Client: The target is a bacterial conjugal transfer protein, or possibly one domain of it: MFNDWFVLLKKLSKNNYSTKDIICPECGQKNIECIFVGNSTTHIGYLPIWCRSCNKGIQISRVEIPKKVNMIEFGDLEAIKNMIPSFEHIVPK

My starting binder is a nanobody, numbered sequentially along its chain: QVQLVESGGGLVQAGGSLRLSCAASGSDILFFPMGWYRQAPGKQREVVATSLSLGRTNYADSVKGRFTISRDNDKNTVDLQMNNLKPEDTADYYCRARIDISGAPDLDYWGQGTQVTVSS

Folding the sequences together gives this model.
């Protein structure tokens, strides 16, 4: 299952991180969400990716944030809390 | 699991060039920070060059302008082009991939290394 999330990441990166029509590798629903969180000056941060239906996902840290995508600032705690739920993190076995 | 295999090392005269290649298997390197490190005899391992997922690069001052790191996400490789080599570049060169996944131990992968010897 974890490797399926990397395949999903590759799909997202090819389409400017649009989650439209992206299928969750855990439950099969089209309910994937993601948003970069980071520093808008350095464009370094982290990327949570999760499914709204099954509440499972991954979070990749120390990633470079593309210029063309929306991101949340590290210090915007209210936006982080409102947009990113607590989800079960799928990890490498 | 990610596995990294370096190649391209060898003996070269000062002023010459070598191209090291790191082939990754087990996962795509597209999302990993990648790097080349080196360790000369009796010294600590040091960073030579790094490449972030979108191609942002950093170089040690001692190699800047002479070495170029490049990624090929289709071939799943990261290469180090080394030009104008000097005897002080003599070292074992290692490829590294590191990714931080929340909820897991740090995923930190190293290759076995490839030896570069630069003769006077």

What does the site look like?

Consultant: The target offers helical residues including F2, F6, V7, L9, K10 and S13, strand residues including I44 and Q59 through E64, and loop residues such as Y17, T42, P66, H89, V91 and P92. All structures and binding changes here are computational predictions, not observations. The starting nanobody, our first incumbent, has no reliably placed pose.

Client: What does F31Y+L52P+G103K do?

Consultant: It is disfavored by the calculation. The variant adds a hydroxyl in CDR1, a rigid proline in CDR2 and a charge in CDR3, but its placement stays uncertain, so contacts offer no explanation.

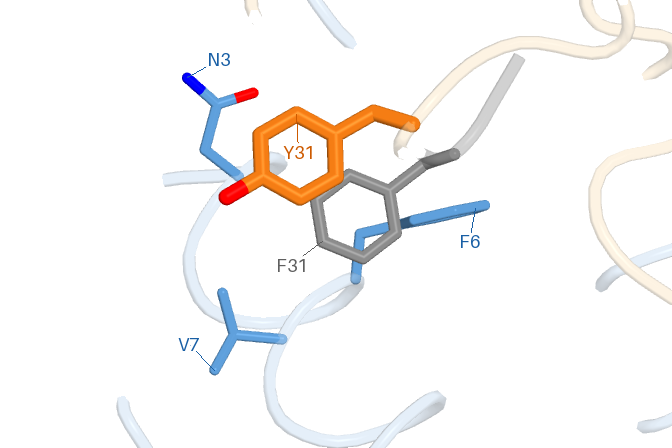
F31Y near target N3, F6 and V7, with the old binder laid onto the new pose; old side chains are gray, new ones orange and target residues blue. Here and below, any dashes link polar atoms that lie close in one sampled model; some don't hold up in repeat predictions, and the text doesn't count them.

Client: And F31Y+A104G?

Consultant: This also comes out behind in the prediction, still without a dependable pose. Glycine may loosen CDR3, but neither mutation is tested alone.

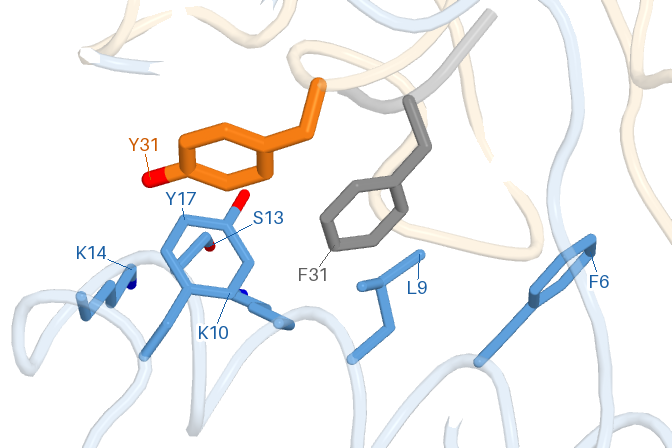
F31Y with target F6, L9, K10, S13, K14 and Y17.

Client: How about D28S+S53V?

Consultant: The pair underperforms in silico. CDR1 loses a negative charge and CDR2 trades a hydroxyl for a hydrophobic branch, with no trustworthy interface to interpret.

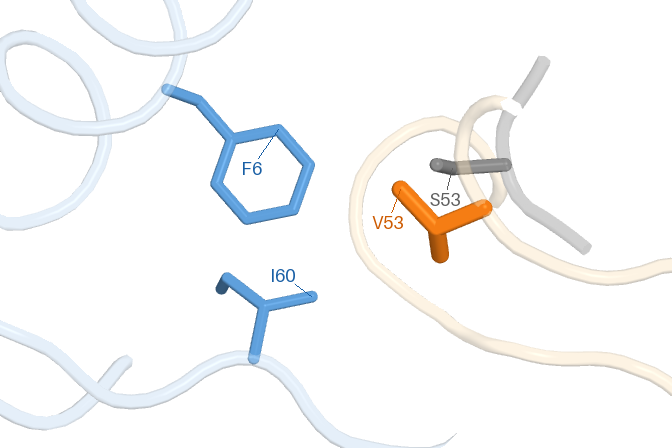
S53V near target F6 and I60, with the old binder laid onto the new pose.

Client: What about L54T+I99L?

Consultant: It is predicted to weaken binding. CDR2 becomes more polar and a CDR3 side chain changes its branching, but the docking remains unresolved and the starting design stays the incumbent.

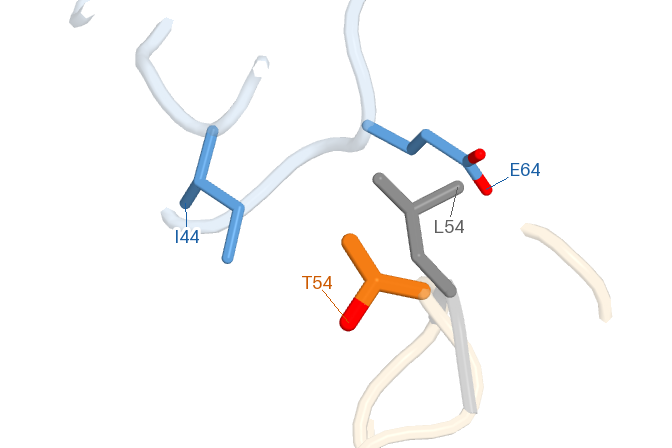
L54T near target I44 and E64, with the old binder laid onto the new pose.

Client: What happens with S53N+S102A?

Consultant: This variant is predicted to stabilize the complex and becomes the incumbent. A well-defined pose appears. In CDR2, N53 lies against target V63 and E64 and hydrogen-bonds to the E64 backbone. In CDR3, A102 rests on target Q59, and their backbones hydrogen-bond. An amide suits exposed backbone, and alanine is compatible with strand-like pairing, so either mutation may help anchor the nanobody.

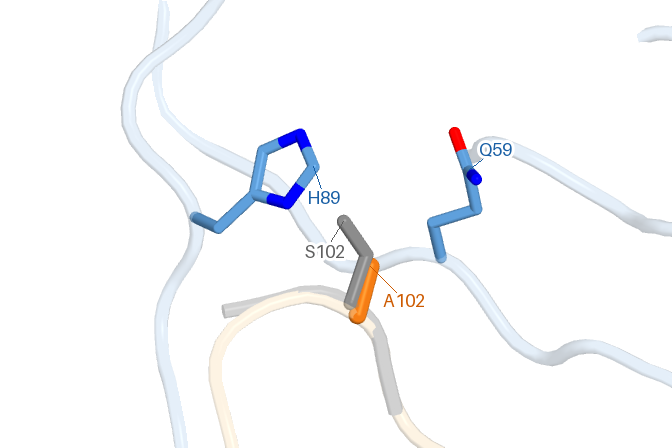
S102A with target Q59 and H89.

Client: From there, F31I+G55A+R56S?

Consultant: It comes out behind in the prediction, and the pose becomes unreliable. In the incumbent, F31 in CDR1 contacts target L9, S13 and Y17. In CDR2, the G55 and R56 backbones hydrogen-bond to target E64, while R56 also forms a salt bridge with it, touches target I44 and bonds to the target's T42 backbone. Serine cannot replace that charge or reach, a plausible cost, though the other mutations may contribute.

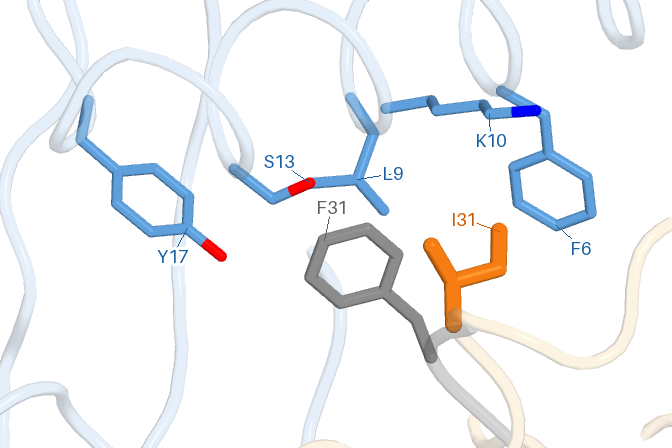
F31I with target F6, L9, K10, S13 and Y17.

Client: What do you make of D28Y+D100S?

Consultant: It is favored by the calculation and carried forward. In CDR1, Y28 gives up the aspartate's salt bridge to target K10 and lies against target V7 and K10. In CDR3, S100 keeps the backbone pairing with target S61, fits against that residue, and replaces a salt bridge to target R62 with a hydrogen bond. The nanobody's D106 now pairs with R62. Closer packing and this substitute charge partner may outweigh the lost bridges.

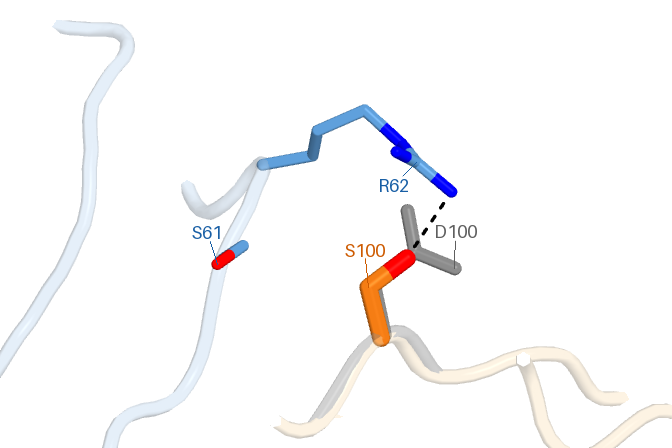
D100S with target S61 and R62.

Client: And Y28D+F32W+N53Y?

Consultant: That is predicted to destabilize the complex greatly, leaving no credible pose. It removes the Y28 ring from the target's helix, enlarges CDR1's F32 where it meets target F6, and replaces N53, which bonds to the target's E64 backbone. Since an earlier incumbent docks with D28, I suspect crowding by the larger rings.

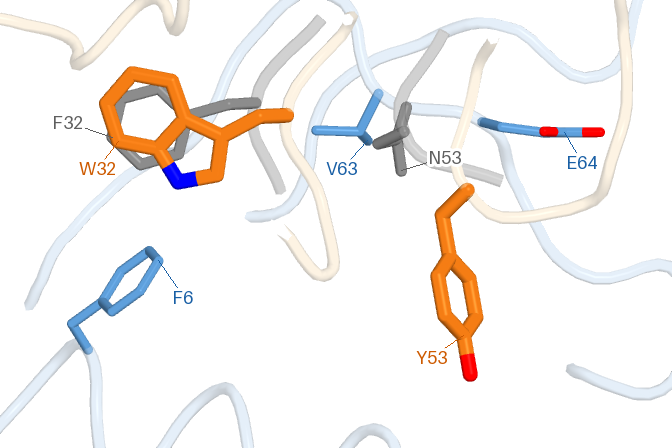
N53Y and F32W with target F6, V63 and E64.

Client: How does L54H+R56W+A102W fare?

Consultant: It underperforms in silico, despite new contacts. H54 keeps the leucine's contacts with target E64 and P66 and adds a hydrogen bond to target Y17, while W102 extends from target Q59 to H89. But W56 loses arginine's salt bridge with target E64 and its contacts with target T42 and I44. The added rings probably fail to repay that loss.

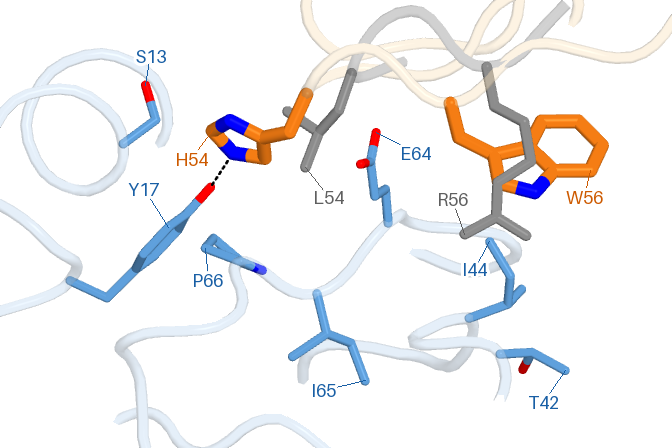
L54H and R56W with target S13, Y17, T42, I44, E64, I65 and P66.

Client: What about Y28P+R98L?

Consultant: The calculation disfavors it. P28 touches target F6 and K10, where tyrosine touches V7 and K10, and the nanobody's I99 loses target I60. Position 98 in CDR3 has no persistent target contact with either side chain, so any effect there is probably indirect, through loop shape.

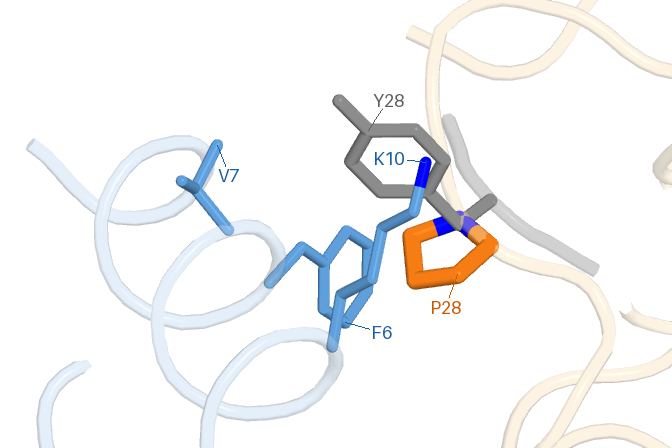
Y28P with target F6, V7 and K10.

Client: And L30F+L52R+L54V?

Consultant: This is predicted to strengthen binding and takes over as incumbent. In CDR1, L30 only grazes target K10 and S13, whereas F30 settles against both and L9. In CDR2, R52 keeps contact with target E64 and reaches I44, while V54 preserves the backbone bond to target E64 and the contact with P66. Better coverage of the helix and a positive charge near the glutamate are both plausible reasons.

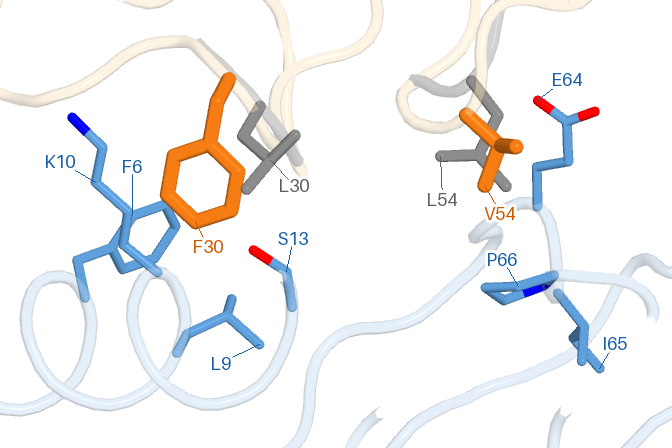
L54V and L30F with target F6, L9, K10, S13, E64, I65 and P66.

Client: What follows from F31L+P33I+A104S?

Consultant: It comes out far ahead in the prediction and is the new incumbent. F31 contacts target L9, I60 and V63; L31 instead sits against F6 and L9. Nearby, I33 brushes target R62, where proline has no lasting contact, and S104 in CDR3 touches target V91 as alanine does. The nanobody's F30 gains target F6, and its framework D74 forms a salt bridge with target K10. CDR1 may be seating better on the helix, though no single mutation can be credited.

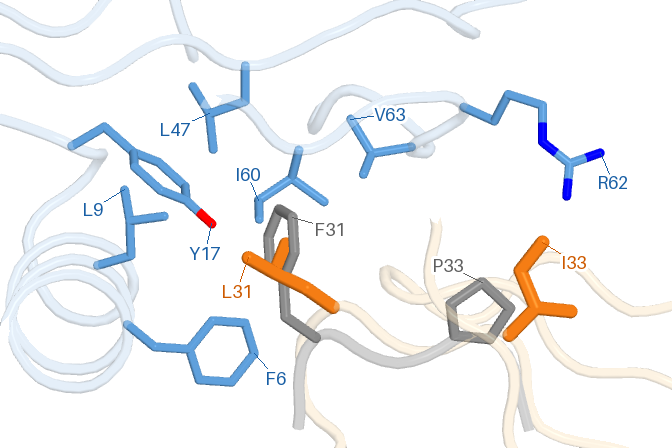
F31L and P33I with target F6, L9, Y17, L47, I60, R62 and V63.

Client: How about S100Q+L107F in CDR3?

Consultant: It is predicted to weaken binding. Q100 retains serine's hydrogen bonds to target S61 and R62, and F107 makes fuller contact with target P92 than leucine does. However, the nanobody's D74 and D106 lose their salt bridges, and its R52 comes close to the like-charged target R62. The extra bulk may disturb the charge pairing.

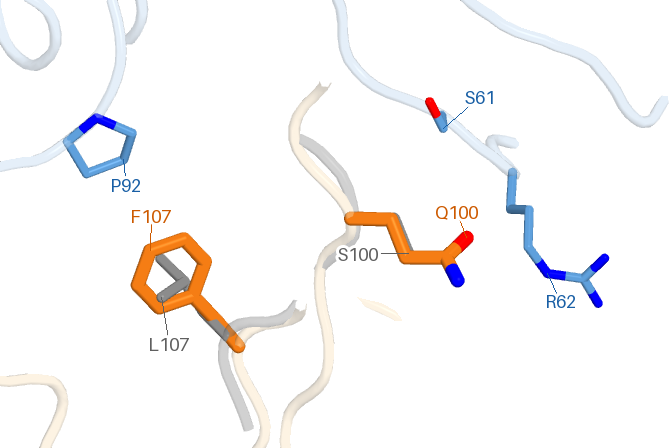
S100Q and L107F with target S61, R62 and P92.

Client: And Y28D+L31D+S104K?

Consultant: The calculation strongly disfavors it, and the nanobody can no longer be placed with confidence. Charges replace side chains that rest on target K10, F6, L9 and V91. Aspartate at 31 looks especially costly, since hydrophobic F6 and L9 cannot compensate for burying a charge, but it is not tested alone.

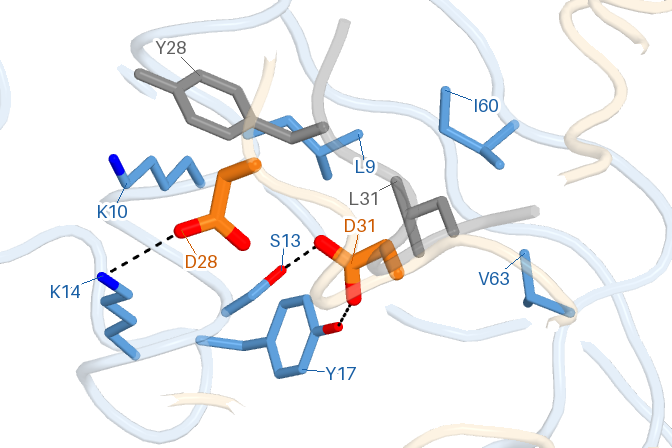
L31D and Y28D with target L9, K10, S13, K14, Y17, I60 and V63.

Client: What does R52V+V54I do?

Consultant: It underperforms badly in silico. The incumbent's R52 reaches target I44 and hydrogen-bonds to the target's R62 backbone; V52 does neither, touching only target E64. I54 still meets target E64 and P66 but loses the backbone bond to E64. The nanobody's F30 and L31 also lose target F6, suggesting that CDR2's polar contacts help position CDR1.

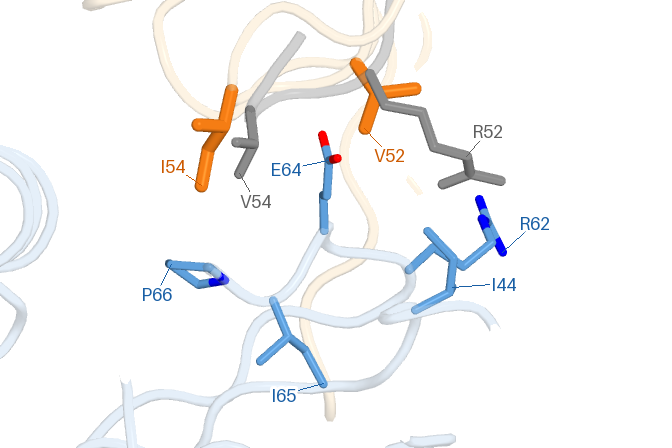
V54I and R52V with target I44, R62, E64, I65 and P66.

Client: What about N53H+S104Y?

Consultant: This falls far behind in the prediction. H53 keeps asparagine's contacts with target V63 and E64, and Y104 adds target P92 to V91, so local contacts do not explain the drop. Farther away, the nanobody's F30 loses target F6 and its D74 loses target K10, perhaps because the larger side chains shift the binder.

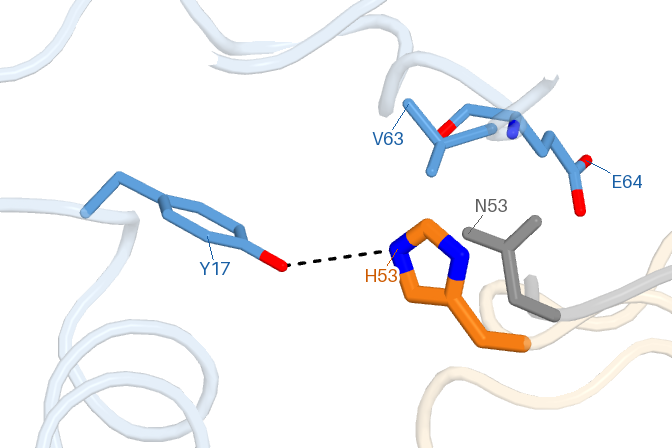
N53H with target Y17, V63 and E64.

Client: And F30M+I99L+I101D?

Consultant: It is predicted to destabilize the complex severely, with no dependable pose left. The incumbent's F30 covers the helix, its I99 contacts target F6 and I60, and its I101 touches target F2 and P92. Putting aspartate against those last nonpolar residues is a likely penalty, though reshaping the other hydrophobic side chains may matter too.

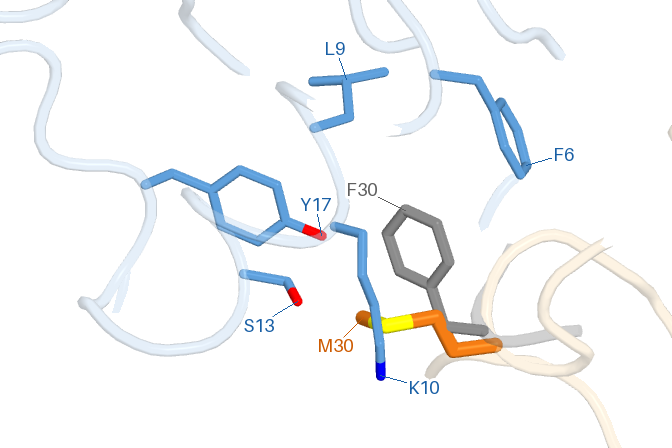
F30M near target F6, L9, K10, S13 and Y17, with the variant laid onto the earlier design's pose.

Client: How does S27L+F30L compare?

Consultant: It is disfavored by the calculation. In CDR1, S27 skims target F6, while L27 makes no lasting contact. L30 retains only target K10, giving up F6, L9 and S13, and the nanobody's D74 loses its salt bridge. This fits the earlier suggestion that phenylalanine covers the helix better than leucine.

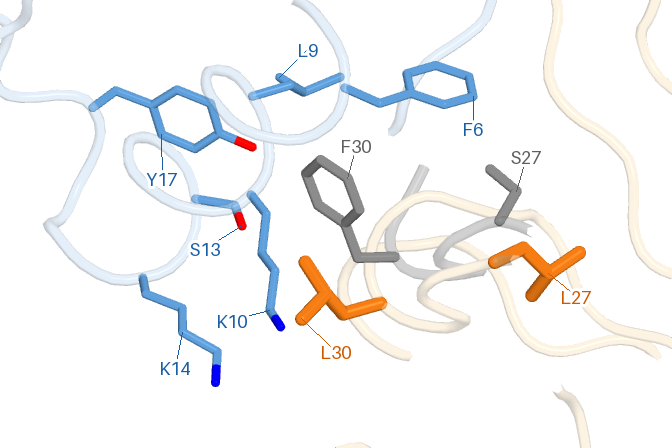
F30L and S27L with target F6, L9, K10, S13, K14 and Y17.

Client: Which design is best overall?

Consultant: The incumbent carrying D28Y+L30F+F31L+P33I+L52R+S53N+L54V+D100S+S102A+A104S. It is far ahead of the start in the prediction, with a confidently modelled interface. Its sequence is: QVQLVESGGGLVQAGGSLRLSCAASGSYIFLFIMGWYRQAPGKQREVVATSRNVGRTNYADSVKGRFTISRDNDKNTVDLQMNNLKPEDTADYYCRARISIAGSPDLDYWGQGTQVTVSS

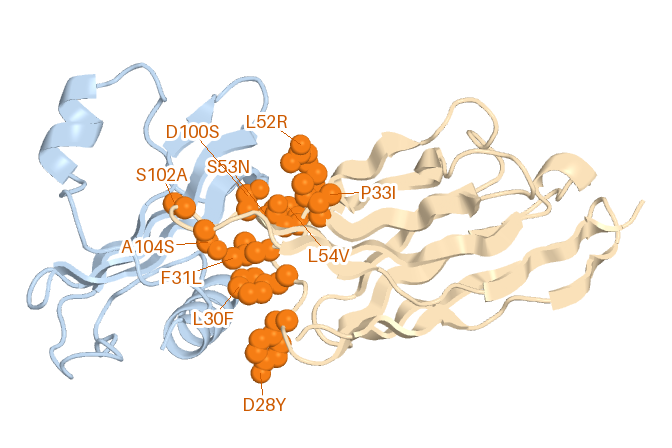
The whole final complex, with the target pale blue, the binder pale orange and side chains that differ from the start as orange spheres.

Client: So what does this target want from a binder?

Consultant: The predictions favor hydrophobic coverage of its helix, with nanobody Y28, F30, L31 and F32 spread over target F6, L9, K10 and S13, and framework D74 pairing with K10.

Around target E64, they favor a polar CDR2 network: arginines at 52 and 56, a compact amide at 53, and V54 and G55 offering backbone hydrogen bonds.

In CDR3, they favor small S100 and A102 pairing with the backbone of target S61 and Q59, hydrophobic I99 against target F6 and I60, I101 against target F2 and P92, a small residue at 104, and D106 opposite target R62.

They argue against charges at nanobody 31 or 101, removing the CDR2 arginines, and extra bulk at 53, 100 or 104, even when it adds contacts. Because every variant combines mutations, each of these preferences remains an inference.